Biochemist: The target is molybdopterin synthase catalytic subunit 1: MPDSAVRLVDIRDTPLDVSEVLAALDDDASGGLTLFVGRVRDHDGGKGVTGLDYTAHPSALDRLHEVCDRVAEEYDVQGVAAVHRTGPLTIGDIAVVVATTAAHRDEAFRASRALIDTLKAEVPIWKHQVFGDGTEEWVGAP

The starting design is a 66-residue minibinder: SLKEKEKELKKEVKEMKKVAKAGKKVPIKKGIKLFMKISTKIDAAGFTKLDIELWQAFKEFLKANR

The predicted pose of the binder on its target:
């Protein structure tokens, strides 16, 4: 039996699949599952977004594993999953999926919040966006 | 030695912090290139706390260029 609750960690340049994440967390004993799906919005900061891509430093995957491991150690969870997409995305594309399972929903919520916050703080993934007026910006882990 | 390598990498993290303070005076692509170079060195050496510190400085640089 695996000793770790971390079930799926990946960074990939292909479309993310929420069903894959849910299948990785399919556990008979879990009572609560939380799922966060981050999608590309058609606006950011009051401006229309016309282009967006994510870049991950080569160390980002190892860092994401470390973050997930820490959440699994700090919280009473049965499953942890995190996947992030890189490369060009369009409006409505899924950029990130984060999920946790626990016996009770309160622990799943706490673990999910910690995972999202720590991912943003520690995993070197950033985005480049282009707006309708042709201006552009780079943003660290939104 | 690991102590000497860590000392050298701390100096490079300070350089990234100076770039972040300089903000728009440093071209965005130059700041990204500097971050990538330093982050790769720190990651190869396994200094996780420095890597996180560097990432925070880089995010401040990106914020300053918004």

Where does it sit?

Structural biologist: On a site spanning target residues T55 to R63, K120 to W126 and E136 to A141. All structures and binding effects here come from computational prediction, not laboratory measurement.

Biochemist: The first round is I28L+T40E, in binder helix 2. I28 rests against target W138, and T40 hydrogen-bonds to target H57. Would this impair recognition?

Structural biologist: Yes, predicted recognition is severely impaired. No reliable pose emerges, so contacts cannot show which change is responsible.

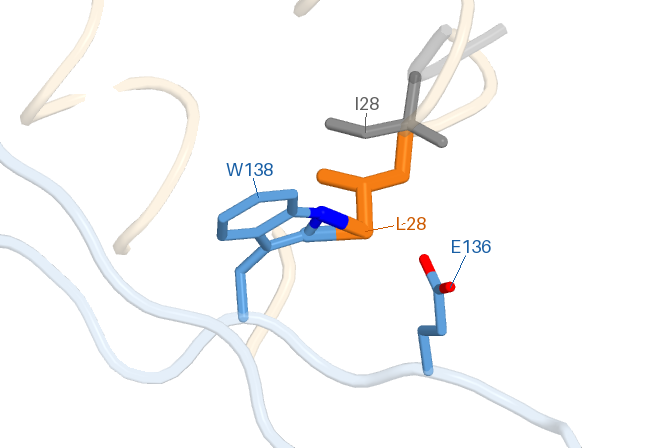
I28L near target E136 and W138, with the old side chain gray, the new one orange and target residues blue. Throughout, dashed lines are the polar contacts of just the one model drawn; a bond that most other predictions lack is treated as absent in the text.

Biochemist: I28M+F58V changes I28 again, plus helix 3's F58, which touches target W126. Does binding go down?

Structural biologist: It is predicted to fall sharply, with no dependable placement. Valine may be too small to replace a ring against tryptophan, though I28M could contribute.

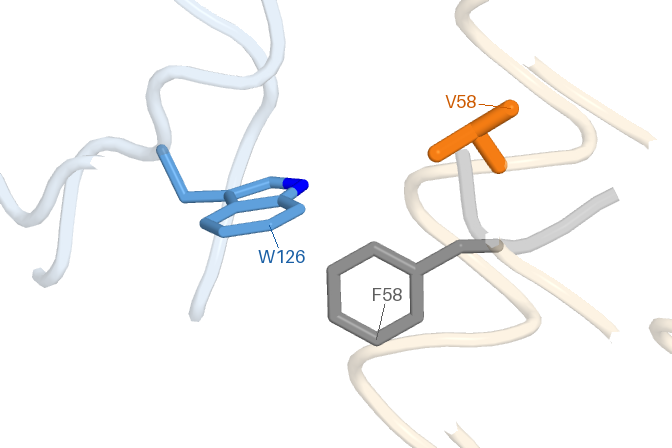
F58V beside target W126.

Biochemist: In helix 3, I52 touches target E122, while K59 hydrogen-bonds to target K120's backbone and meets G140. Characterise I52V+K59M.

Structural biologist: Unfavourable: modelled binding suffers, and the pose is uncertain. Methionine cannot donate lysine's hydrogen bond, which is one possible cause.

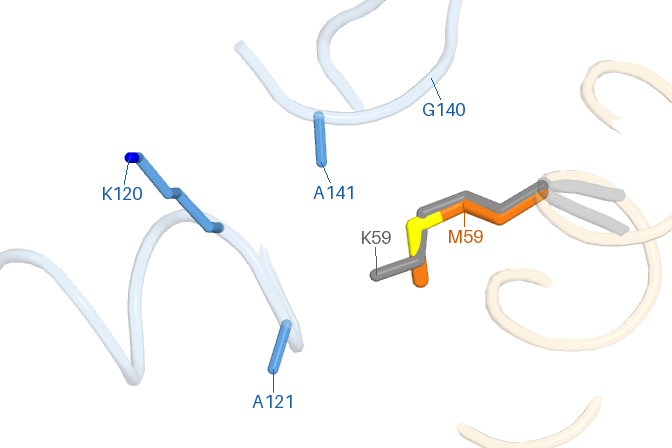
K59M near target K120, A121 and G140.

Biochemist: Helix 2's D43 and helix 3's D51 both form salt bridges with target R63. D43 also touches target S59 and lies near D62. Does D43N+D51F improve or worsen binding?

Structural biologist: It improves predicted binding and becomes the incumbent, the design we build on. N43 hydrogen-bonds to target S59 and R63, and F51 lies against target R63 and P124. Binder T48 gains a hydrogen bond to R63 and binder M36 reaches target P58, while T40 loses its bond to target H57. Less repulsion from D62 and more buried nonpolar surface may both help.

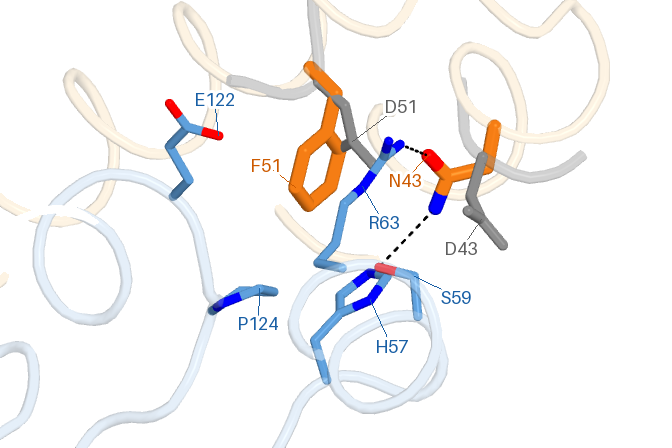
D43N+D51F with target S59, R63 and P124.

Biochemist: Helix 2's S39 hydrogen-bonds to target H57, while helix 3's E60 has no lasting contact. Does S39G+E60V bind more tightly than the incumbent?

Structural biologist: Yes, in the prediction, and both changes are kept. G39 only grazes target H57 and S59, but binder M36 gains a backbone hydrogen bond to H57 and contact with target W126, and binder F35 reaches target P124. Removing serine may let the helix settle closer, though V60, still without contacts, could matter too.

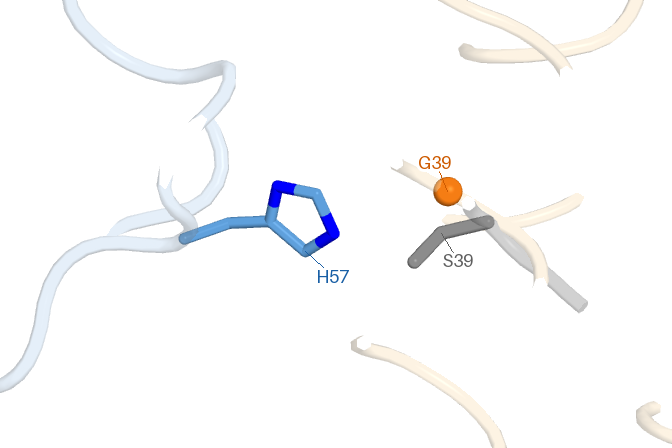
S39G beside target H57.

Biochemist: Binder T40 now skims target H57 and S59, and I52 still meets target E122. Which way does T40Q+I52N shift affinity?

Structural biologist: Downward; expected affinity drops steeply. N52 keeps the E122 contact and Q40 leans on target P58, but binder N43 loses its bond to target S59. The longer glutamine may displace that part of the helix.

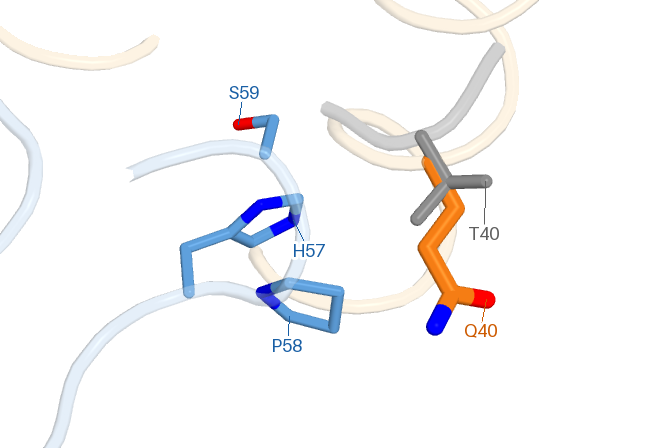
T40Q with target H57, P58 and S59.

Biochemist: T40Q+Q56M also replaces helix 3's Q56, which hydrogen-bonds to target A121's backbone. Would recognition be impaired?

Structural biologist: Yes, as modelled. Q40 again meets target P58, and N43's bond to target S59 goes. M56 makes no lasting contact, and binder K59 loses its bond to target K120. Lost hydrogen bonds on either helix could explain it.

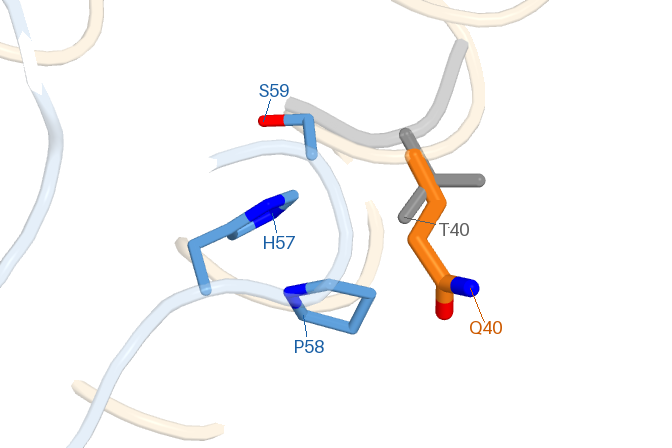
T40Q near target H57, P58 and S59.

Biochemist: E12M+T40Q pairs that glutamine with a change at helix 1's E12, which has no regular target contact. Does binding go down?

Structural biologist: Yes, computed binding falls. M12 makes no regular contact either, and Q40 touches target P58. All three T40Q variants lose N43's bond to target S59, making glutamine the likely culprit.

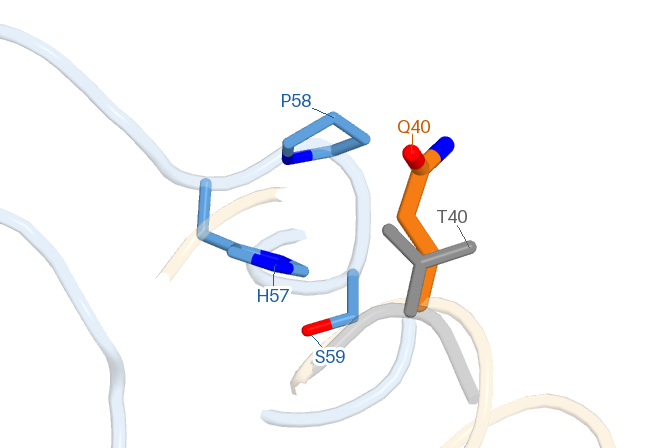
T40Q alongside target H57, P58 and S59.

Biochemist: Characterise I52N+K63E in helix 3. I52 touches target E122, and binder K63 has no stable partner on the target.

Structural biologist: Neutral: predicted binding is about the same, so the incumbent stays. N52 still touches E122, and binder K59 switches its backbone partner from target K120 to A121. Position 52 apparently need not be hydrophobic.

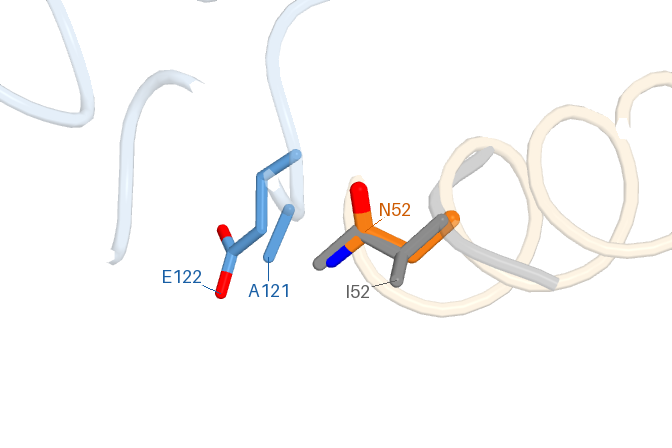
I52N beside target A121 and E122.

Biochemist: In helix 3, F51 contacts target H57, S59, R63 and P124, while L62 contacts target W126 and W138. Does F51A+L62A improve or worsen binding?

Structural biologist: It greatly worsens predicted binding. Both alanines scarcely reach the target, and binder N43 and T48 lose their bonds to target S59 and R63, respectively. Bulk probably matters at one or both positions.

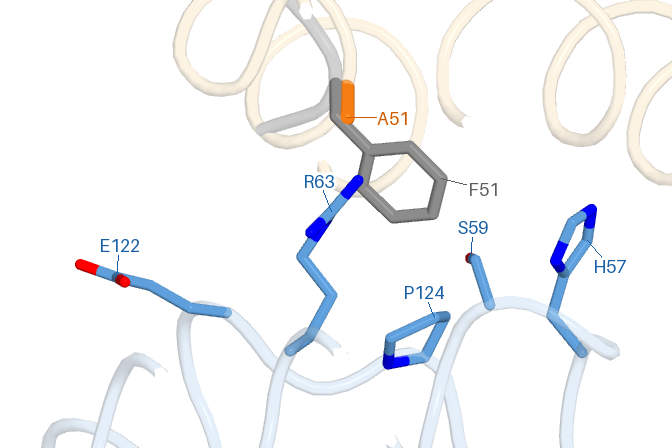
F51A with target H57, S59, R63 and P124.

Biochemist: I52N+L54A revisits the contact with target E122 and shortens helix 3's L54, which has no persistent target contact. Does it bind more tightly than the incumbent?

Structural biologist: Yes, it is predicted to, and it becomes the incumbent. N52 only brushes E122, and A54 stays out of contact. Binder K59 again switches to target A121, and F51 leaves target H57. The contacts don't explain the gain. Comparison with I52N+K63E hints at L54A without isolating it.

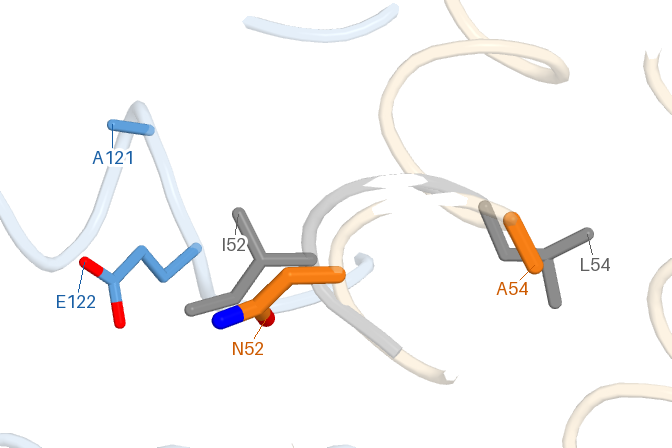
I52N+L54A with target A121 and E122.

Biochemist: Helix 2's F35 nestles against target H57, P124 and W126, while the terminal R66 grazes target E136 to W138. Predict how F35H+R66I shifts affinity.

Structural biologist: Downward; computed affinity drops a long way. H35 keeps its contact and backbone hydrogen bond with H57 but loses P124 and W126, while I66 touches target E137. The smaller, more polar ring probably suits that nonpolar patch poorly.

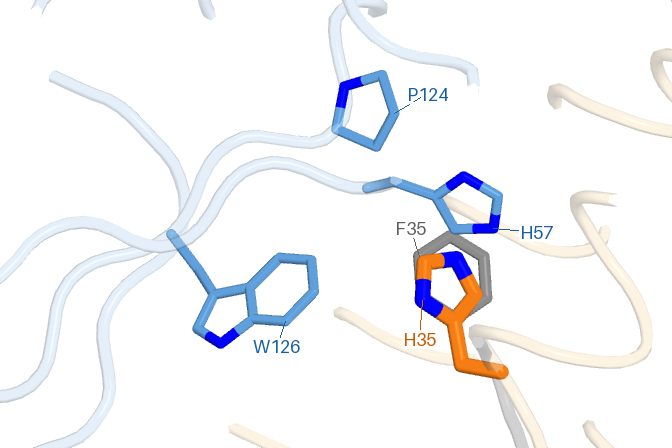
F35H with target H57, P124 and W126.

Biochemist: Helix 2's I32 touches target W138. Helix 3's W55 spans target E122 to W126, reaches G140 and hydrogen-bonds to A121's backbone. Would I32W+W55M impair recognition?

Structural biologist: Yes, severely, in the prediction. M55 retains only target E122, P124 and W126, with no hydrogen bond. W32 adds target T55, but binder M36 and N43 each lose a hydrogen bond. Losing the indole at 55 and crowding at 32 are both plausible causes.

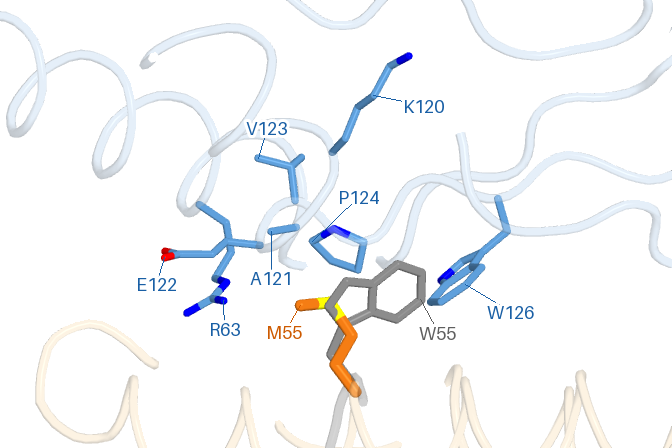
W55M with target A121, E122, P124 and W126.

Biochemist: F35N+L62D replaces two binder residues that share target W126, with L62 also touching target W138. Does binding go down?

Structural biologist: Yes, modelled binding falls heavily, leaving no trustworthy pose. An amide and a carboxylate are probably costly to bury against those rings.

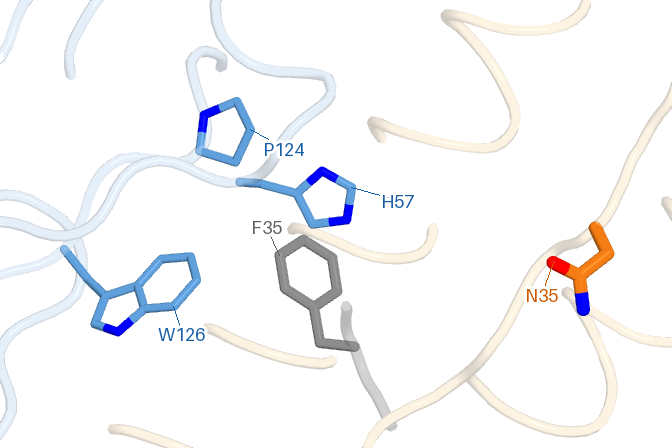
F35N laid onto the earlier design's pose, with target H57, P124 and W126.

Biochemist: Binder F58 rests on target W126, and L62 on both target tryptophans. Characterise F58Y+L62S.

Structural biologist: Strongly unfavourable for predicted binding. Y58 adds a hydrogen bond to W126 and binder R66 forms a salt bridge with target E137, but S62 hardly reaches the target, and binder F35 loses its backbone bond to target H57. Every variant replacing L62 fares much worse, suggesting leucine matters, although each carries a second change.

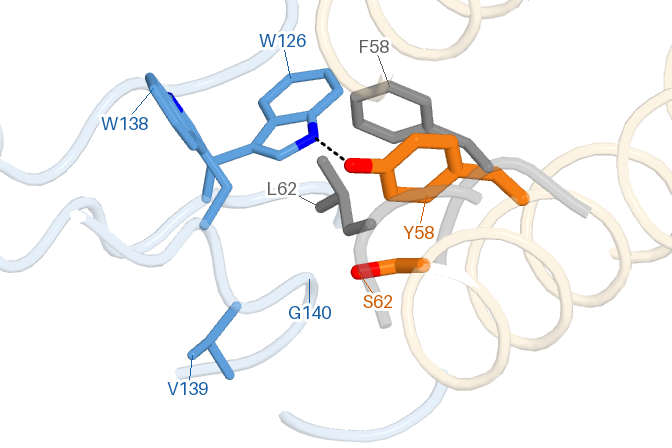
F58Y+L62S with target W126, W138 and G140.

Biochemist: Binder I28 touches target W138, and R66 skims that same strand. Does I28V+R66Q improve or worsen binding?

Structural biologist: Neither; the prediction looks neutral, and the incumbent stays. V28 keeps the W138 contact, perhaps because valine branches like isoleucine. Q66 touches target E137 and hydrogen-bonds to W138's backbone, without evident benefit.

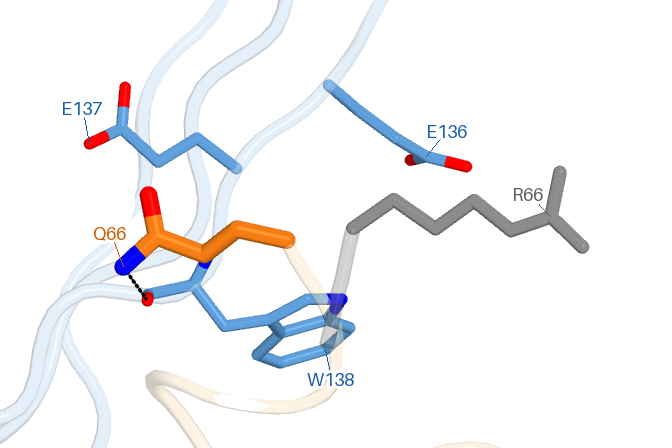
R66Q with target E136, E137 and W138.

Biochemist: Which design is best overall?

Structural biologist: The one carrying S39G+D43N+D51F+I52N+L54A+E60V. It is predicted to bind far better than the start, with a confidently modelled interface: SLKEKEKELKKEVKEMKKVAKAGKKVPIKKGIKLFMKIGTKINAAGFTKLFNEAWQAFKVFLKANR

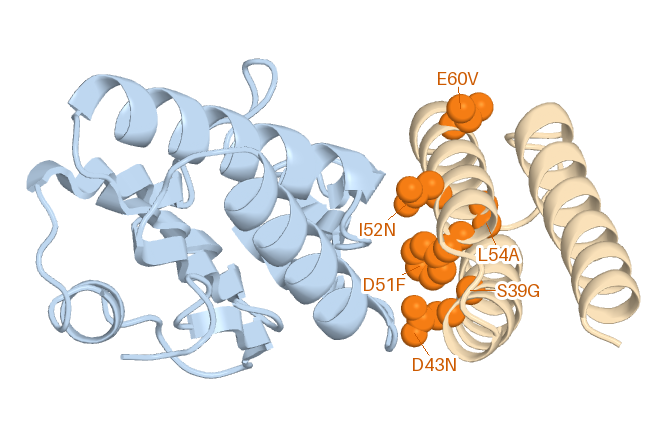
The final complex, with the target pale blue, the binder pale orange and side chains that differ from the start as orange spheres.

Biochemist: What does this target want from a binder?

Structural biologist: The predictions favor a hydrophobic face over target H57, P124, W126 and W138: aromatics at binder positions 35, 51, 55 and 58, leucine at 62, methionine at 36, and branched aliphatic residues at 28 and 32. Around it, they favor neutral hydrogen bonding, from binder N43 to target S59, D62 and R63, and from binder T48 to R63. Binder W55, Q56 and K59 all bond to target A121's backbone. Small residues suit binder positions 39 and 54, and 52 tolerates asparagine.

Because the changes come in pairs, individual roles remain inferences. Still, the predictions argue against the aspartate pair at binder positions 43 and 51, glutamine or glutamate at 40, and smaller or more polar replacements for the aromatics and L62.